# An antibody Fv at the loops of a DUF1203 protein

A lone arginine stands out among the methionines, prolines and acidic residues of the site considered here. It belongs to the target, a DUF1203 domain-containing protein from Pseudomonadota, of which the sequence below may be a single domain.

Target sequence: MGFQISALEVDQFSHLFGQDEEELARQGVRRMVVDDKPGVPCRVSLQDVEVGEQVLLVNFEHHSMPTPFRASHAIFIQEWASTAIVDENVVPEMFRSRLLSVRAFDSAGMMIDADVIDGESLESLIERMLENEPVEYLHIHNARPGCYVGLVERTG

Starting antibody Fv: VH: QVQLVQSGAEVKKPGSSVKVSCKASGGTFIYSDSSWVRQAPGQGLEWMGGIDLNDGRTNYAQKFQGRVTITADESTSTAYMELSSLRSEDTAVYYCARYIIISYNFETFTYTYKFIWGQGTTVTVSS VL: QSALTQPASVSASPGQSITISCTGTSSGVRRLLLISWYQQHPGKAPKLLIFDVNKRPSGVSHRFSGSKSGNTASLTISGLQAEDEADYYCSSLGSNFRLVFGTGTKVTVL

The two are predicted to dock like this:
């Protein structure tokens, strides 16, 4: 069984790029400069942003299914990022350095499994959850702050 | 058992508006939305839009954007769909449908739900 | 806009089995979520036959079954009977949680 980790598409955020601080603030968005590593993972590039680079802090609805599990959270997007292309069965390095909360959803968008794992072992939890036939997709979050990081789907 | 009852048939002139109601009765639930679907004579089912009954968020099909308004009154458990600037092509049967989450157990990650339809409301647009 | 494709018609003799497909496209429905199947006789409201891919509501015959593989859902009607002559629609939750309906399939019992 294989899995695919997917980034958010840059198209969802590109309208924010290049706006001044006042324009961003009216939309509830903050531009920030990264001043410490590895604390700023971009959900578009699936890479930790380098110190000195700029990111946008955006409230993003990462689960828009019409269920009680519809959810939004603050996430970081590096300005002008390119959407990551991740190979099948590959876990990007930025996941491996973090404690992760993994949430499994069925076809209706209802949460039917959840667990916490050290990112170094993420593959084992993904594989276990995707073995459960009703599971359609997984959402990966940072465990402590709770912010959305990425999508996992079964390949095939 | 939750039931959806819609308002009665309507005959309208082109250019006017129609407002169809959909009342839920006979049950309790922890989450619900309300969708509106229509079917013109000889045609398939067409989603018009919907409303999340928990927070009032609406979403409309592009075809109806600007002409449809979906609202809800929680005190009467009733959702409404209003379609303005009616044309003869809007002659159809209009249905409400609801996705209802009855219960959820956070320890076992198990739940129950229903998807139910109203009886339909015929709207005829003619001069 | 509809992004779920069904065959326009399917026919078979009483007692036979038929399968109706419902296929999403990458430009419309990227994943088949909350798949439901509806039966509609002329002049009647749609009746829910299958929800959440393969679940049968109380009172629906075991002759109706659902399945999904990749971006295609299927409704199977076994032991075809005269009263099964109707229109059949699939539905799925499309991208951005819009409810999308299939194009419909007319089933004829020969």
């Amino acid at each position: 069984m294989g899995f695919q980790i997917s980034a958010l598409e840059v198209d969802q955020f590109s309208h924010l790029f290049g706006q001044d601080e006042e324009e961003l603030a009216r939309q509830g968005v903050r531009r920030m400069v990264v001043d410490d590593k590895p604390g700023v993972p971009c959900r578009v590039s699936l890479q930790d942003v380098e110190v000195g680079e700029q990111v946008l802090l955006v409230n993003f609805e990462h689960h828009s299914m019409p269920t009680p599990f519809r959810a939004s959270h603050a996430i970081f997007i590096q300005e002008w990022a390119s959407t990551a292309i991740v190979d099948e069965n590959v876990v990007p390095e930025m996941f491996r350095s973090r404690l992760l909360s993994v949430r499994a959803f069925d076809s209706a968008g209802m949460m039917i499994d959840a667990d916490v794992i050290d990112g170094e072992s993420l593959e084992s939890l993904i594989e276990r959850m995707l073995e459960n036939e009703p599971v359609e997709y997984l959402h990966i979050h940072n465990a402590r702050p709770g912010c959305y990081v990425g999508l996992v789907e079964r390949t095939g | 058992q939750v039931q959806l009852v819609q308002s009665g048939a309507e005959v309208k002139k082109p250019g006017s508006s129609v407002k169809v109601s959909c009342k839920a009765s006979g049950g309790t639930f922890i989450y619900s939305d309300s969708s509106w679907v229509r079917q013109a004579p000889g045609q398939g089912l067409e989603w018009m839009g919907g409303i999340d009954l928990n927070d009032g968020r609406t979403n409309y099909a592009q075809k109806f954007q600007g002409r449809v308004t979906i609202t809800a009154d929680e005190s009467t458990s009733t959702a409404y769909m209003e379609l303005s600037s009616l044309r003869s092509e809007d002659t159809a049967v209009y249905y409400c449908a609801r996705y209802i989450i009855i219960s959820y157990n956070f320890e076992t990650f198990t739940y129950t739900y229903k998807f139910i339809w109203g009886q339909g409301t015929t709207v005829t647009v003619s001069s | 806009q509809s992004a779920l494709t069904q065959p326009a018609s399917v026919s078979a003799s009483p007692g036979q089995s038929i399968t109706i497909s419902c296929t999403g496209t990458s430009s419309g429905v990227r994943r088949l979520l909350l798949i439901s199947w509806y039966q509609q006789h002329p002049g009647k409201a749609p009746k829910l036959l299958i929800f959440d891919v393969n679940k049968r509501p109380s009172g629906v015959s075991h002759r109706f079954s659902g399945s999904k593989s990749g971006n295609t859902a299927s409704l199977t009607i076994s032991g075809l009977q005269a009263e099964d002559e109707a229109d059949y629609y699939c539905s799925s939750l499309g991208s951005n949680f819009r409810l999308v309906f299939g194009t419909g399939t007319k089933v004829t019992v020969l």

Binder residues carry the prefix H: or L: for the heavy or light chain, and target residues have none. Numbering is sequential along each chain and follows no antibody scheme. All structures and binding effects are computed, so experiments could tell a different story.

In the starting model, the heavy chain meets the target loop from P66 to R70, and CDR-H3 extends along M110 to A114. The light chain touches S64 to P66, S107, A108 and nearby strand residues. Each trial makes substitutions in the template, the best design so far, and is judged against it.

## The surfaces around M110 and S107

The first trial combines H:I101L and H:Y104M in CDR-H3, and its predicted effect is strongly negative. In the template, H:I101 rests on P68 and M110, while H:Y104 lies against F69 and M110 and hydrogen-bonds to the M111 backbone. The variant cannot be placed reliably on the target. Both new side chains are hydrophobic, which suggests that shape or the tyrosine's hydrogen bond also matters, though neither substitution can be blamed alone.

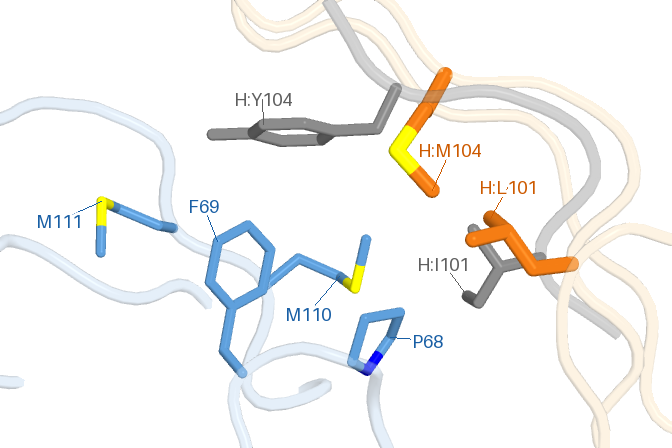
H:Y104M and H:I101L beside P68, F69, M110 and M111, with old side chains in gray, new ones in orange and target residues in blue. Dashes in these pictures mark polar contacts in a single prediction; the text counts only contacts that most of the models share.

L:L33D, in CDR-L1, also has a large negative predicted effect. The leucine contacts M65, S107 and Y137, whereas aspartate yields no dependable model of the complex. A carboxylate is probably costly to bury against methionine and an aromatic ring, particularly with the acidic E136 nearby.

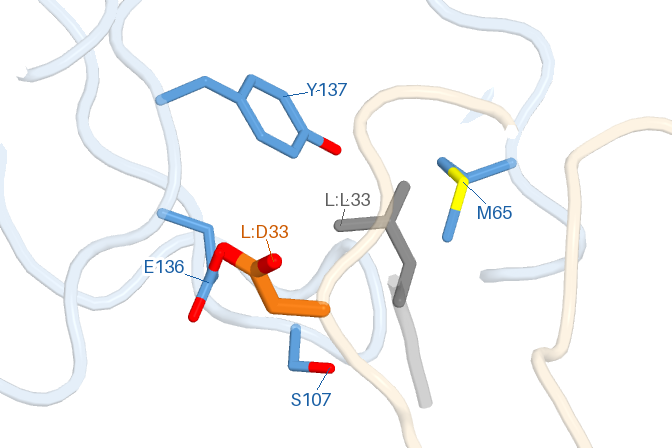
L:L33D, overlaid on the template's pose, with M65, S107, E136 and Y137.

For L:D52S, in CDR-L2, the predicted effect is positive. The aspartate sits close to the target's D106, placing like charges together, while the serine only grazes D106, S107 and A108. Since serine adds so little contact, relief of repulsion is the likely explanation. This variant becomes the template.

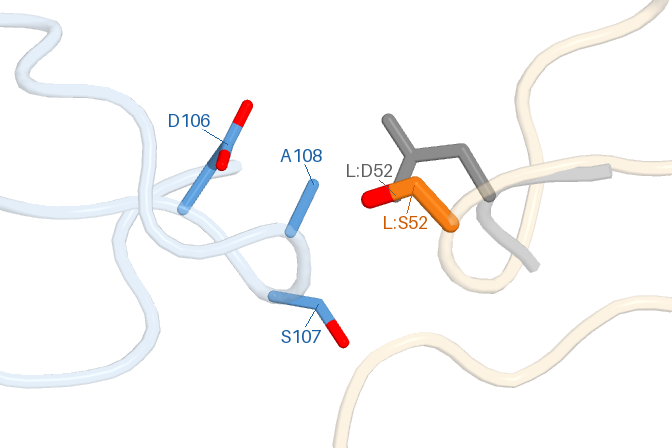
L:D52S next to D106, S107 and A108.

## The loop from S64 to R70

The fourth trial joins H:Y99F and H:I101K in CDR-H3 with L:L33I in CDR-L1 and L:F97V in CDR-L3, to a strongly negative predicted effect. Beforehand, H:Y99 brushes P66, A108 and M110, and H:I101 lies on P68 and M110. L:L33 meets M65, E136 and Y137, and L:F97 covers S64 and M65. Afterwards the binder's placement is uncertain. Lysine on a nonpolar patch is a plausible cause, as is the smaller valine, but the substitutions cannot be separated.

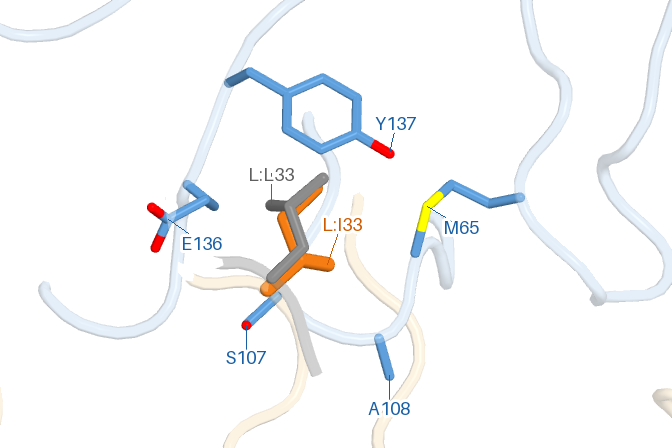
L:L33I, superimposed on the template's pose, among M65, S107, A108, E136 and Y137.

H:F29S in CDR-H1 and H:D52T in CDR-H2 together have a positive predicted effect. Neither residue at H:29 touches the target consistently. At H:52, a salt bridge to R70 gives way to a hydrogen bond, and elsewhere H:Y31 gains a hydrogen bond to the T67 backbone. Because H:D55 already pairs with R70, a small neutral partner may suffice here, although an indirect contribution from H:F29S is also possible. Both substitutions enter the template.

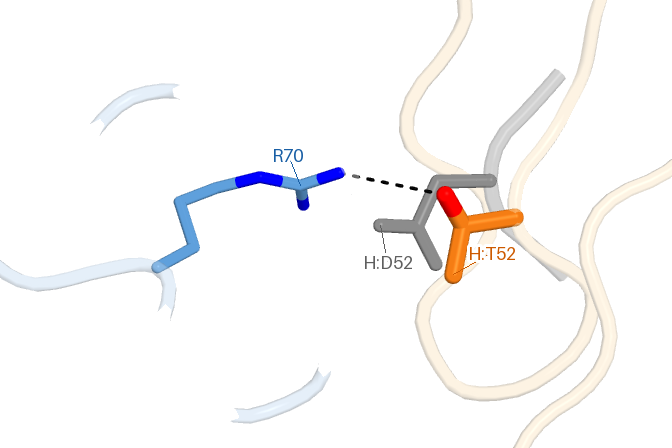
H:D52T beside the target's R70.

When H:T52K and H:R57K are made in CDR-H2, the predicted effect is sharply negative. The threonine's hydrogen bond to R70 disappears, and H:K52 merely skims S64, M65 and P66. H:R57 forms a salt bridge with E61 and lies against R70 despite their shared charge, but H:K57 finds no lasting partner. The H:D55 salt bridge to R70 is lost too, along with the H:Y31 hydrogen bonds to P66 and T67. Added positive charge near R70, loss of arginine's flat guanidinium group, or both may unsettle this network.

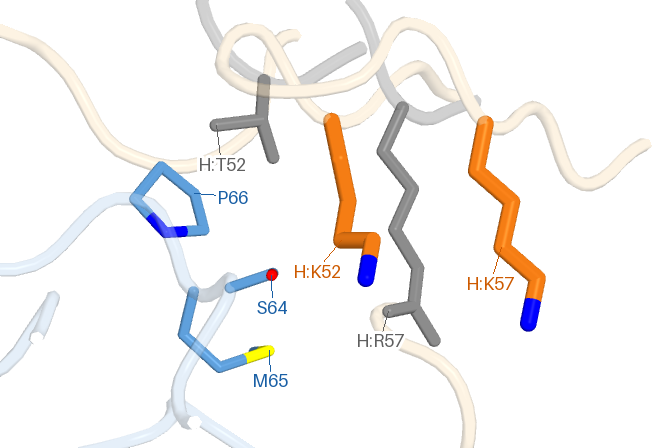
H:T52K and H:R57K near S64, M65 and P66, with the old binder overlaid on the new pose.

## CDR-L1 and the strand from I112 to A114

L:L32Q, in CDR-L1, has a strongly negative predicted effect. The leucine makes only glancing contact with S107, yet glutamine leaves the complex without a trustworthy arrangement. The contacts do not explain this result, though the leucine may help shape its own loop.

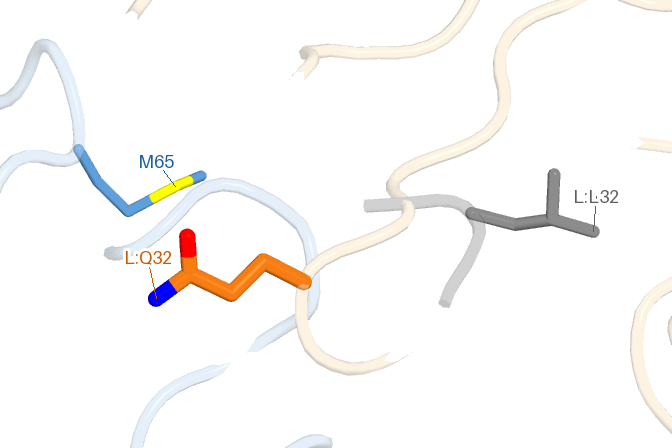
L:L32Q, placed on the template's pose, with M65.

Pairing H:R57P in CDR-H2 with L:L33R in CDR-L1 likewise gives a large negative predicted effect. In the template, H:R57 engages E61 and R70, and L:L33 rests against M65 and Y137. The variant has no well-defined position on the target. Proline cannot form the salt bridge and restricts the backbone, while arginine brings charge and length to a largely nonpolar contact, so either could be responsible.

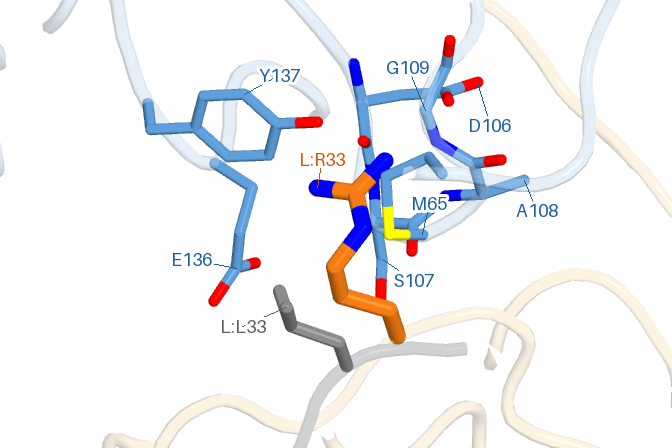
L:L33R, overlaid on the template's pose, with M65, D106 to G109, E136 and Y137.

The ninth trial introduces H:F109Y and H:T112E in CDR-H3, L:L34S in CDR-L1 and L:L99W in CDR-L3, and the predicted effect is positive. H:Y109 keeps the phenylalanine's contacts with I112, D113 and A114, though not with M111. L:S34 gives up the leucine's contact with A108, retains its main-chain hydrogen bonds to S107 and adds a side-chain bond to the S107 backbone. L:W99 lightly touches P66, where the leucine has no regular contact, and H:112 stays unengaged with either side chain. The new serine bond is a plausible source of the gain, but no variant isolates it. All four substitutions are carried forward.

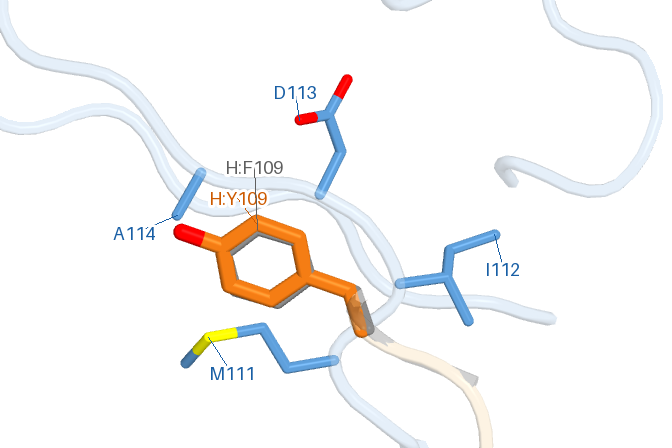
H:F109Y along M111, I112, D113 and A114.

With H:Y109K, in CDR-H3, the predicted effect is heavily negative. The tyrosine lies along I112 to A114, and with lysine no reliable complex emerges. Phenylalanine and tyrosine both fit here, so this strand appears to favor a broad ring over a flexible cation, despite the acidic D113.

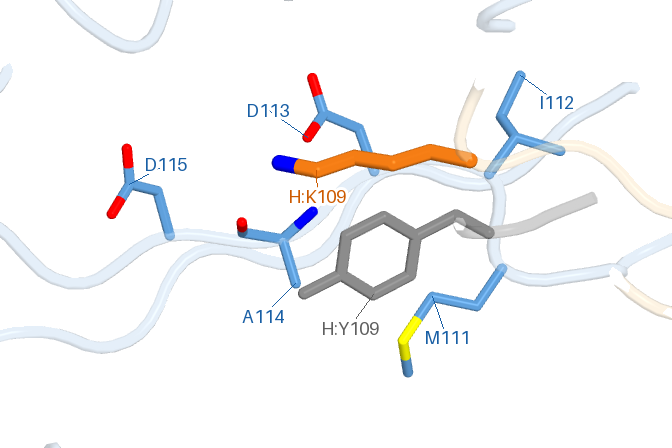
H:Y109K, superimposed on the template's pose, beside M111 to D115.

## The P66 to F69 segment and its surroundings

The predicted effect of H:Y31V, in CDR-H1, is strongly negative. Tyrosine covers P66, T67 and P68 and hydrogen-bonds to the backbone of P66 and T67, whereas the valine variant cannot be positioned with confidence. Aromatic rings often sit well against prolines, and valine probably lacks the reach, as well as a polar group, to replace this one.

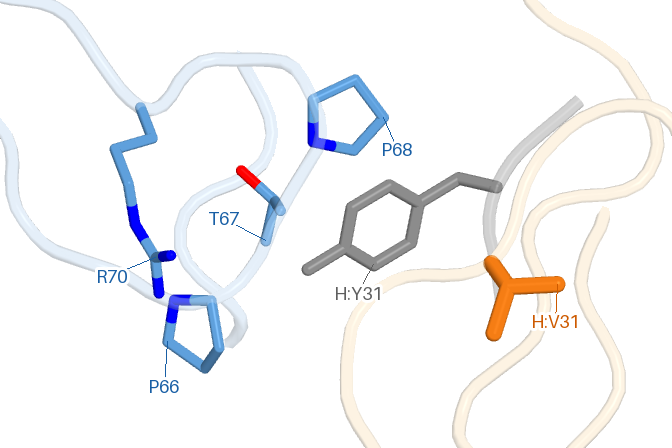
H:Y31V with P66, T67, P68 and R70.

H:Y31M, at the same position, again has a large negative predicted effect. No credible arrangement replaces the tyrosine's contacts with P66 to P68. Methionine is longer than valine, so nonpolar reach alone seems insufficient. The ring, the hydroxyl or both may be needed.

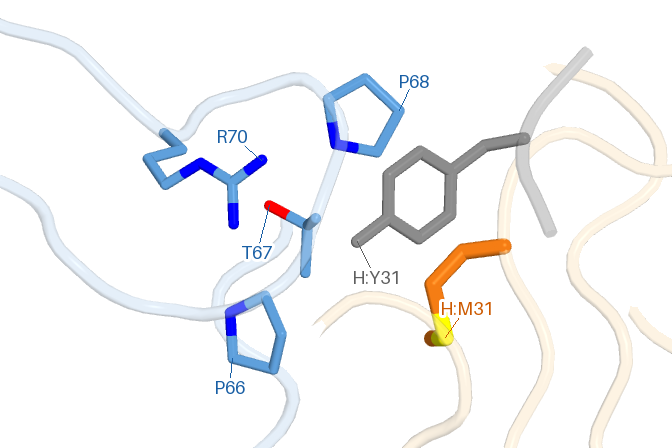
H:Y31M facing P66, T67, P68 and R70.

For H:Y104P, in CDR-H3, the predicted effect is severely negative. The tyrosine spans F69 and M110 and bonds to the M111 backbone, while the proline variant leaves the binding mode unresolved. Proline has neither the aromatic surface nor the hydroxyl, and it may also distort the loop.

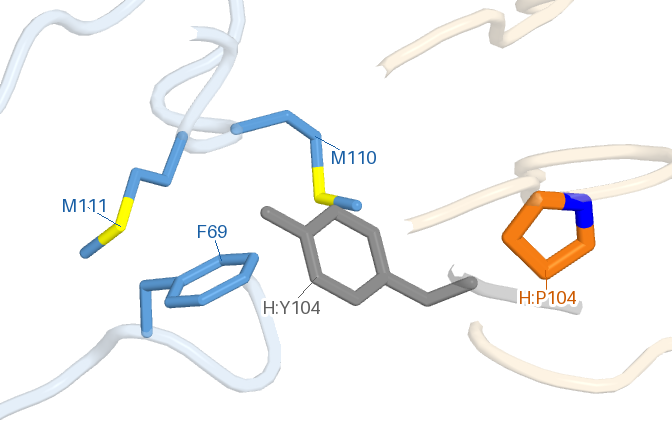
H:Y104P near F69, M110 and M111.

The fourth-position changes of the next trial are H:Y104F in CDR-H3, L:L33F in CDR-L1, and L:N54S and L:K55N in CDR-L2, and their joint predicted effect is strongly negative. H:F104 contacts F69, M110 and M111 but lacks the tyrosine's hydrogen bond to the M111 backbone. L:F33 meets E136 and Y137, where the leucine meets M65 and E136. The L:N54 hydrogen bond to E133 and the L:K55 salt bridge to D106 vanish without replacement, although H:Y109 gains contact with M111. The lost polar interactions plausibly outweigh the new packing, but each substitution's share is unknown.

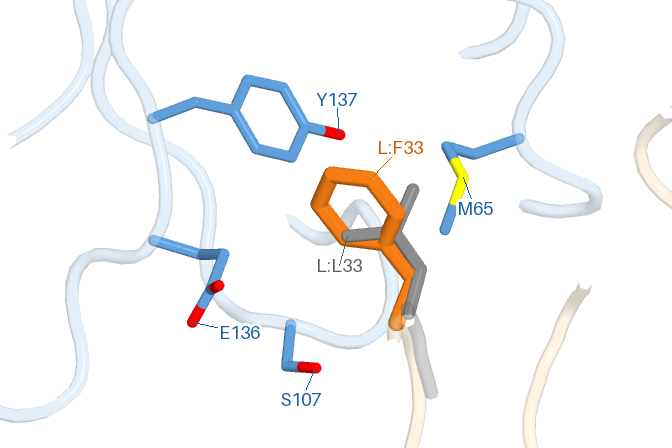
L:L33F among M65, S107, E136 and Y137.

## The interface as a whole

The best design is the one from the ninth trial, which is predicted to be far better than the start. It carries H:F29S, H:D52T, H:F109Y, H:T112E, L:L34S, L:D52S and L:L99W.

Final Fv: VH: QVQLVQSGAEVKKPGSSVKVSCKASGGTSIYSDSSWVRQAPGQGLEWMGGITLNDGRTNYAQKFQGRVTITADESTSTAYMELSSLRSEDTAVYYCARYIIISYNFETYTYEYKFIWGQGTTVTVSS VL: QSALTQPASVSASPGQSITISCTGTSSGVRRLLSISWYQQHPGKAPKLLIFSVNKRPSGVSHRFSGSKSGNTASLTISGLQAEDEADYYCSSLGSNFRWVFGTGTKVTVL

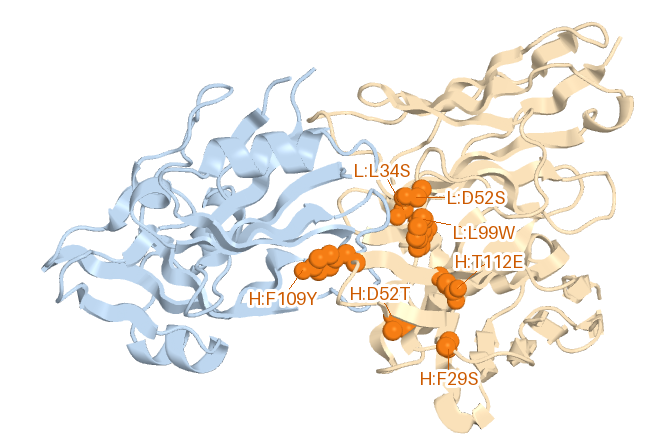
The final complex, with the target in pale blue, the binder in pale orange and side chains that differ from the start as orange spheres.

The predictions favor aromatic residues along the target's loops and adjoining strand: tyrosine at H:31 against P66 to P68, tyrosine at H:104 against F69, M110 and the M111 backbone, and tyrosine or phenylalanine at H:109 over I112 to A114. They also favor leucine at L:33, beside M65, and at L:32, despite its slight contact. H:I101 and L:F97 supply further nonpolar contact, although they are changed only in combination with other positions.

Around R70, the favored arrangement is a small polar residue at H:52, aspartate at H:55, and an arginine at H:57 that reaches E61. Around D106 and S107, it is serine at L:52 and L:34, with L:K55 pairing with D106 and L:N54 bonding to E133. The models argue against an acid beside D106, charged side chains on the nonpolar patches, extra positive charge near R70, and proline in place of a contacting residue.